Q: How does a nanobody grip a surface that mixes acidic and aromatic side chains on helices with the exposed backbone of a strand? The target is an antibiotic biosynthesis monooxygenase from a Gemmatimonadaceae bacterium.

Target sequence: MIVVVSRFRVANGMEESVRRAFIERPHRVDRAPGFLGVEALTDREDPTIFYLVTRWTDVESFEEWYGSDEHQRSHALIPDGLKLDAGWTAVRYLLPVDSEGHEEELP

Starting nanobody: QVQLQESGGGLVQPGGSLRLSCAASGTDVSANVMGWYRQAPGKERELVASITGDGYIMYAESVEGRFTISRDNVKNTLYLQMNSLKPEDTAMYYCRDFKLKSWGQGTQVTVSS

Co-folded model of the target and the binder:
């Protein structure tokens, strides 16, 4: 399992529109092969900062989704006129530490 | 046939700059998700930066603020501007078309400490 954390910052005061878009999101990624879950978060002290935490069976599954037409179509719900701080957009690939099931996963 | 040709690598001192180019044929850099990856000796290939058809950009956290991905749709070319280079940026750099799963042959970047 791989965790992909995307981080971005809203530069033009549209953070409430972004929050609403995540609440109303089209669940297109939910059907992607290898998708295991998503969580959208805002920073407690700076509401312009967002984290998107996604979980996948492997890196290839995430990258297939990321490069797909379905991912690009999901951008149609991005609020018109949204501007992000280009220097703040980042991604990180993480390995879960507490995957206790892999050691005791005994069907 | 899709072809991706990287260029612009070389030897540079720490703190220096390089601009990588990826000339594409048989694909449209403006339509597909395009990206730069790198592979250092003994490590797995890793995503450095990507840009979607509609212009959404992501950077690896390790290069944030130092690297800039861009494209020129007229020349059908993807770019990576690399500033404030560090020895840890030493790697072979690859261009990728995510939809066609195509890779270039790579260009070497070496940052001497």
């Amino acid at each position: 399992m791989i965790v992909v954390v995307s981080r971005f910052r809203v530069a033009n005061g549209m953070e409430e529109s972004v929050r609403r878009a995540f609440i109303e999101r089209p669940h297109r990624v939910d059907r992607a092969p290898g998708f295991l879950g998503v969580e959208a978060l805002t920073d407690r002290e700076d509401p312009t900062i967002f984290y998107l935490v996604t979980r996948w069976t492997d890196v290839e599954s995430f990258e297939e989704w990321y490069g797909s037409d379905e991912h690009q179509r999901s951008h149609a719900l991005i609020p018109d006129g949204l501007k992000l701080d280009a220097g703040w957009t980042a991604v990180r690939y993480l390995l879960p530490v507490d995957s206790e099931g892999h050691e005791e996963e005994l069907p | 046939q899709v072809q991706l040709q990287e260029s612009g690598g070389g030897l540079v001192q720490p703190g220096g700059s390089l601009r990588l180019s990826c000339a594409a044929s048989g694909t449209d850099v403006s339509a597909n998700v395009m990206g730069w990856y790198r592979q250092a000796p003994g490590k797995e290939r890793e995503l450095v930066a990507s840009i979607t058809g509609d212009g959404y950009i992501m950077y690896a956290e390790s290069v944030e603020g130092r690297f800039t991905i861009s494209r020129d749709n007229v020349k059908n070319t993807l770019y990576l501007q690399m500033n404030s280079l560090k020895p840890e940026d030493t790697a072979m750099y690859y261009c990728r078309d995510f939809k066609l799963k195509s890779w270039g042959q790579g260009t070497q970047v070496t940052v001497s400490s």

A: It has to cover greasy patches while finding partners for the polar groups around them. All structures and binding outcomes here are computed, not measured. Numbering runs sequentially along each chain, without an antibody scheme.

At the start, the binder's V33, S50, M58 and F98 surround target Y66. Binder R96, K99 and K101 form salt bridges with target E63, D69 and E64, respectively, while binder Y59 and E61 hydrogen-bond to the backbone of target V91.

Q: The first round pairs Y59F in CDR2 with F98L in CDR3. What happens?

A: Computed binding goes up, and this becomes the current lead. Binder F59 keeps the backbone bond to target V91, adds one to T89 and rests against G87. Binder L98 touches only target Y66, where phenylalanine also reached E63 and G67. This round cannot divide the credit between the mutations.

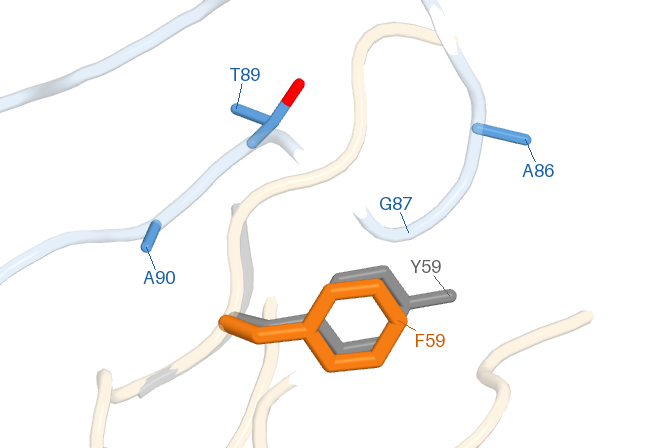
Y59F near target G87 and T89, with the old side chain gray, the new one orange and target residues blue. The close-ups each come from a single predicted structure, whose polar contacts are dashed; the discussion ignores those that don't recur across predictions.

Q: What about S50G with F59Y, both in CDR2?

A: Predicted binding is about the same, so the lead stands. Binder S50 hydrogen-bonded to target Y66 and lay against it, whereas glycine hardly reaches it. Binder Y59 keeps only the backbone bond to target V91. The serine's hydrogen bond seems dispensable, though new contacts elsewhere may compensate.

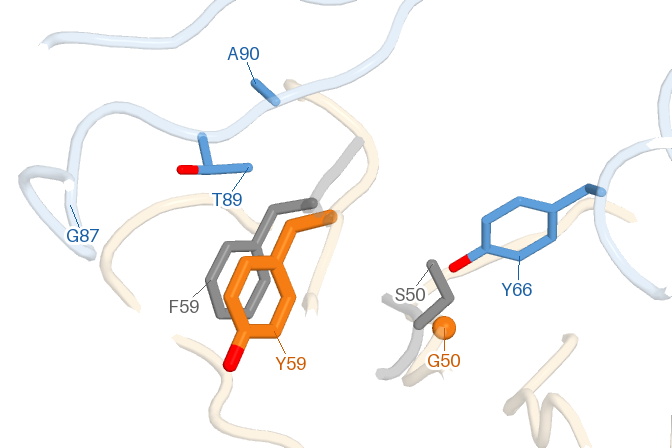
S50G and F59Y with target Y66, G87 and T89.

Q: And S50F alone?

A: It brings a predicted gain and is carried forward. The binder trades its hydrogen bond to target Y66 for a ring nestled against both F62 and Y66. Covering this aromatic patch probably outweighs both that bond and the contacts that binder V33 and G53 lose with target Q72.

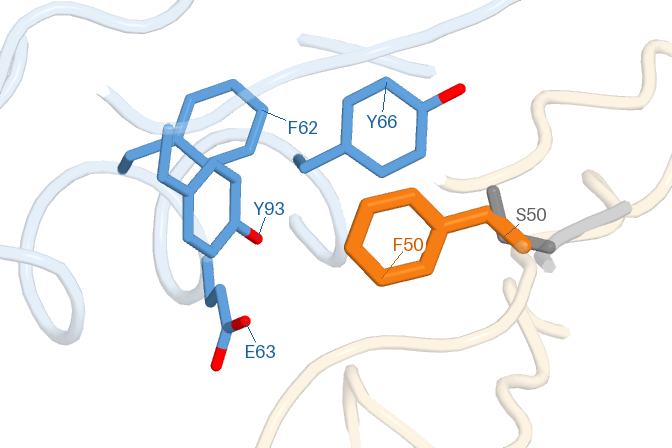
S50F beside target F62 and Y66.

Q: How does V33M in CDR1 fare with Y56R in CDR2?

A: Predicted binding is far weaker. In the lead, binder V33 sits against target Y66 and G67, and binder Y56 against target H75, I78 and L84. The variant cannot be placed reliably, so its contacts are unknown. A longer side chain at 33 or a charge beside those greasy residues could be responsible.

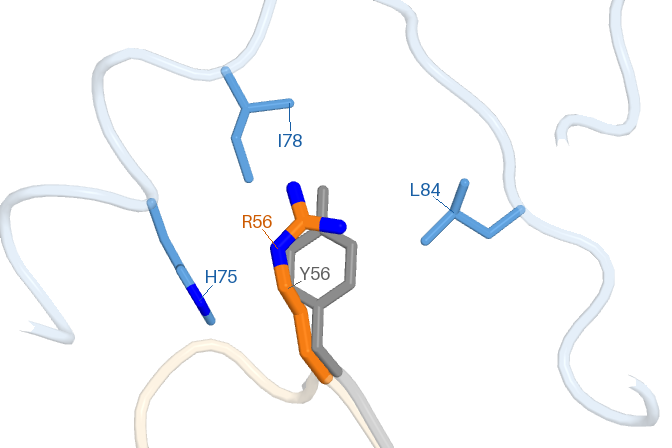
Y56R with target H75, I78 and L84.

Q: What does the reversal L98F do?

A: It ranks lower. In the current lead, binder L98 lies against target Y66 and G67, but the ring contacts only E63. Leucine apparently fits this stretch of helix better, which suggests it contributed in the first round.

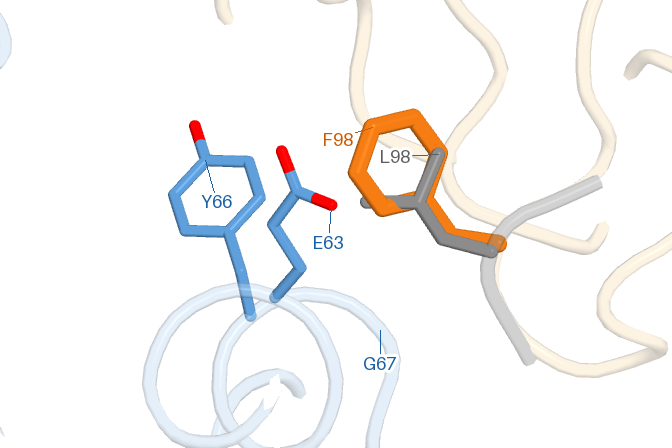
L98F near target E63, Y66 and G67.

Q: What comes of Y56F with L98R?

A: A large predicted loss, with no dependable model of the complex. Binder 56 gives up its hydroxyl near target H75, I78 and L84, while binder 98 swaps the leucine covering target Y66 and G67 for a long, charged side chain. This round alone cannot separate the two.

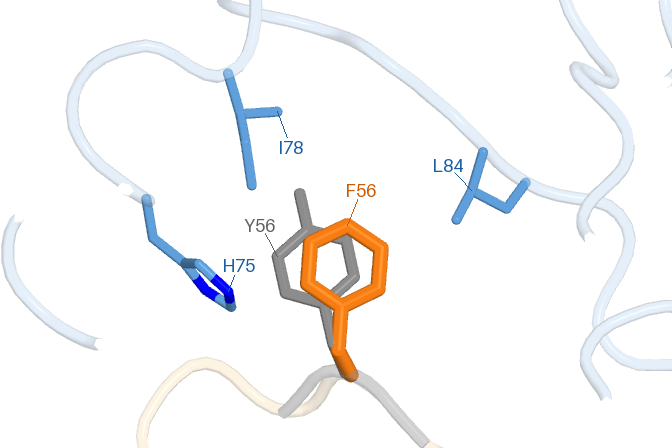
Y56F, laid onto the lead's pose, with target H75, I78 and L84.

Q: And Y56F with F59Y?

A: Computed binding holds level, and the lead stays. Binder F56 keeps target H75 and L84 but loses I78. Binder Y59 makes backbone bonds to target T89 and V91, where the current lead's F59 bonds only to V91. Since Y56F is tolerated here, L98R is the likelier cause of the previous loss.

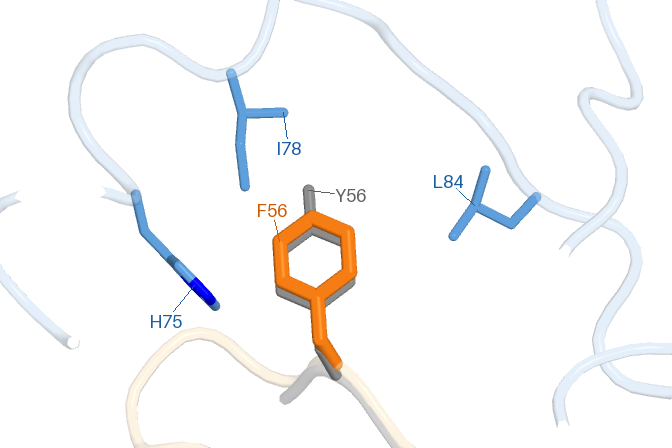
Y56F against target H75, I78 and L84.

Q: How does L98F do alongside K101N in CDR3?

A: Computed binding goes down. Binder F98 touches target E63 and G67 but again misses Y66. Neutral N101 cannot replace the lysine's salt bridge to target E64 and finds no lasting partner. L98F ranks lower by itself, so the cost of losing that bridge is unclear.

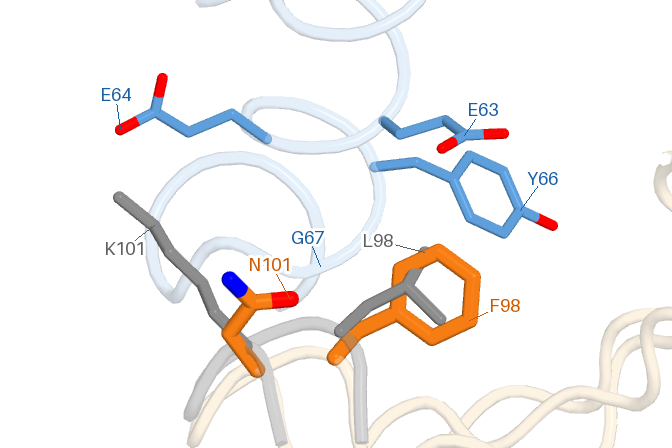
L98F and K101N with target E63, E64, Y66 and G67.

Q: What about K99D with K101R, both in CDR3?

A: The pair ranks far lower. The lead's lysines pair with target D69 and E64, and the variant has no trustworthy placement. Arginine keeps the positive charge at 101, whereas aspartate at 99 would face another acid. Repulsion is a plausible explanation, though neither mutation is isolated.

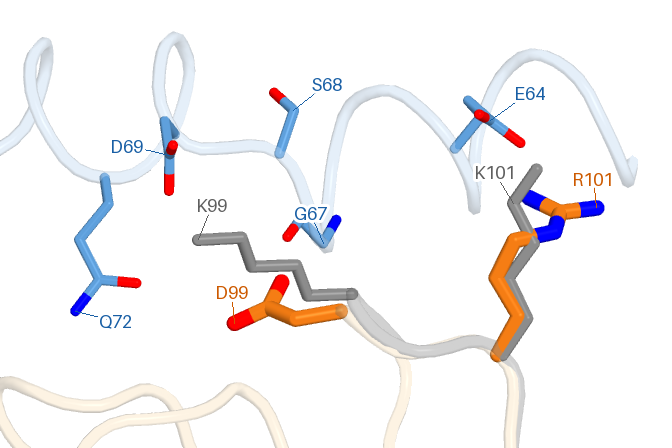
K99D and K101R, laid onto the lead's pose, near target E64 and D69.

Q: What is the result of F50M with R96L in CDR3?

A: Predicted binding is weaker. Binder M50 still reaches target Y66 but no longer F62. Binder L96 loses the arginine's salt bridge to target E63 and makes no consistent contact. Either the reduced aromatic coverage or the missing charge pair could account for it.

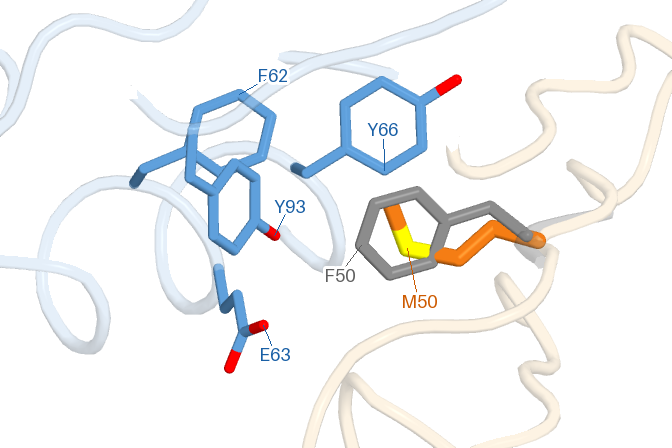
F50M beside target F62, E63 and Y66.

Q: What does F59Y do by itself?

A: There is no clear predicted change, so F59 stays. The tyrosine keeps the backbone bond to target V91 and adds one to T89, and binder E61 gains a salt bridge to target R7. These extras do not move the ranking. Binder 59 bonds through its main chain, which may be why either ring serves.

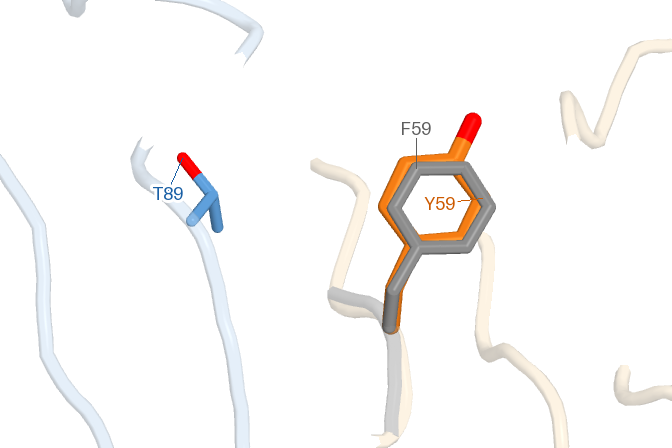
F59Y next to target T89.

Q: And V33L alone?

A: It is expected to hurt badly. Leucine touches target Y66 and G67 just as valine does, while binder Y56 loses target L84 and binder L98 gains target E63. Those shifts hardly explain so large a drop. One possibility is that the helix approaches so closely at G67 that an extra carbon disturbs the fit.

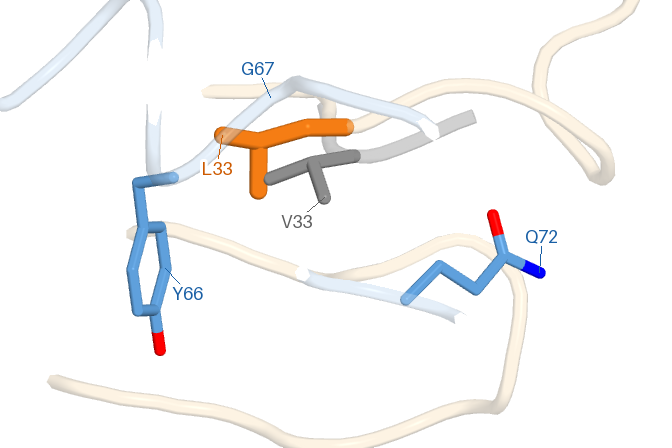
V33L with target Y66, G67 and Q72.

Q: How about F50P with K99L?

A: Computed binding falls steeply, and the variant settles into no convincing position. The mutations remove the binder's ring from target F62 and Y66 and its charge from beside target D69. Proline may also distort the binder's own strand, so the blame cannot be assigned.

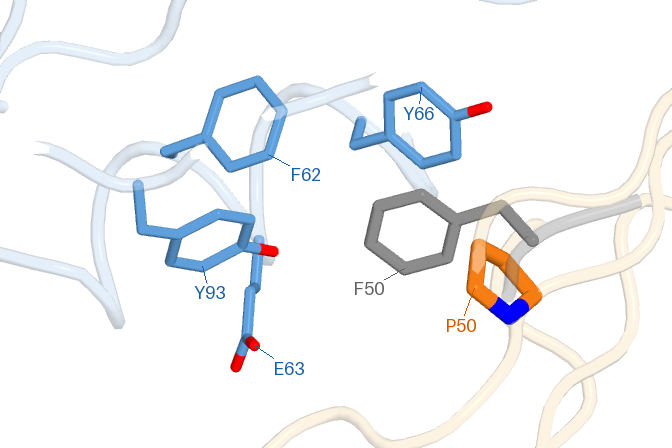
F50P near target F62 and Y66.

Q: What follows from V33W with M58K in CDR2?

A: A heavy predicted loss, with the binding geometry unresolved. Tryptophan is far bulkier than the valine against target Y66 and G67. Lysine brings a charge where binder M58 lies against target Y66, T89 and V91. Crowding at 33 would fit the methionine and leucine results, but M58K may contribute too.

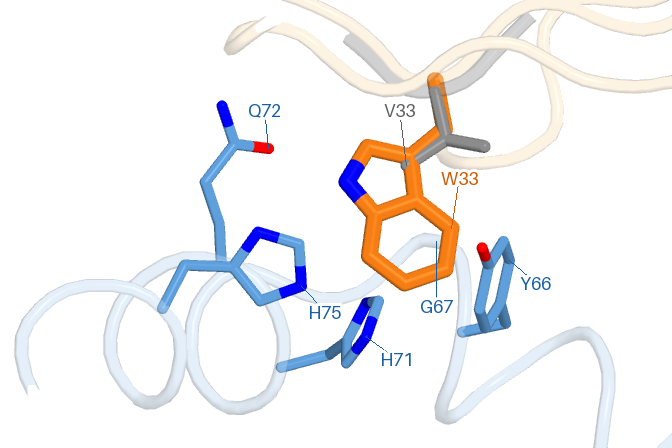
V33W, laid onto the lead's pose, with target Y66, G67 and H71.

Q: And F59Y with K99G?

A: Predicted binding is much weaker, and no reliable complex emerges. F59Y alone is neutral and keeps the backbone bond to target V91, which points to K99G. Glycine removes the salt bridge to target D69 and may loosen CDR3. Every variant lacking K99 has ranked far lower, consistent with that bridge mattering.

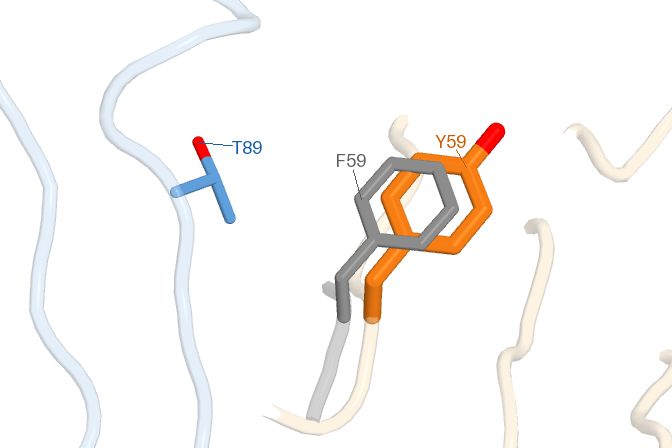
F59Y shown with target T89.

Q: What does I57G in CDR2 do?

A: It ranks about the same and is not kept. Isoleucine and glycine alike only graze target T89, so this side chain seems to add little. Binder E61 loses its backbone bond to target V91 without an evident cost.

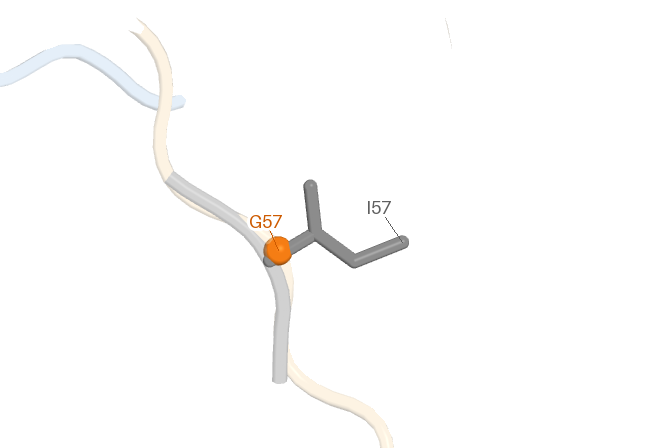
I57G, with no target residue close enough to be drawn.

Q: What about G53H with I57A, both in CDR2?

A: Together they are expected to help, and the variant becomes the current lead. Binder G53 scarcely met target Q72, whereas histidine hydrogen-bonds to it and leans on both Q72 and H75. Binder A57 stays at the fringe of target T89. The new contacts suggest histidine, with its polar ring, as the main contributor, but neither mutation is tested alone.

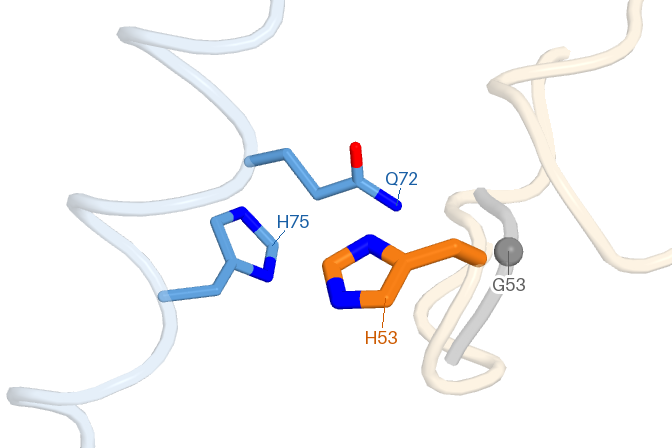
G53H beside target Q72 and H75.

Q: Which design comes out best overall?

A: That one, carrying S50F, G53H, I57A, Y59F and F98L. Its predicted binding is far stronger than the starting nanobody's, though confidence in the modelled interface is moderate.

Final sequence: QVQLQESGGGLVQPGGSLRLSCAASGTDVSANVMGWYRQAPGKERELVAFITHDGYAMFAESVEGRFTISRDNVKNTLYLQMNSLKPEDTAMYYCRDLKLKSWGQGTQVTVSS

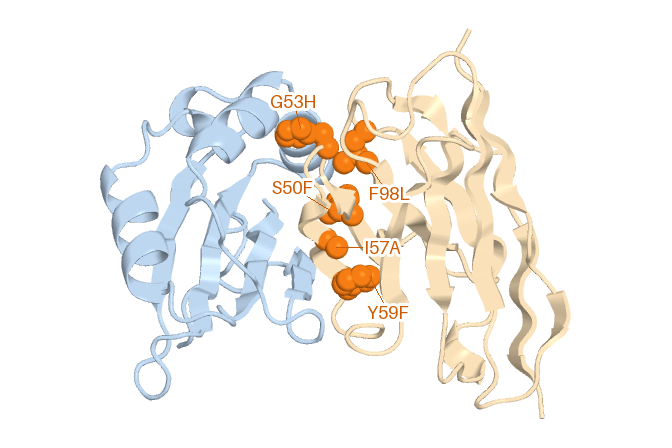
The whole final complex, with the target pale blue, the binder pale orange and side chains that differ from the start as orange spheres.

Q: So what does this target want from a binder?

A: The predictions favor close-fitting, nonpolar cover around target F62, Y66 and G67: phenylalanine at binder 50, compact valine at 33 and leucine at 98. Binder M58 also lies here, though it is never changed alone. Toward target Q72 and H75, they favor histidine at 53, seen only together with alanine at 57.

They also favor keeping positive charges opposite the target's acids, most clearly binder K99 at target D69. The case for binder R96 at target E63 and binder K101 at target E64 is less certain. Either phenylalanine or tyrosine appears acceptable at binder 56, against target H75 and L84, and at binder 59, whose backbone pairs with the target's strand.

The changes to avoid, on these predictions, are larger side chains at binder 33, phenylalanine or probably arginine at 98, and loss of the positive charge at 99.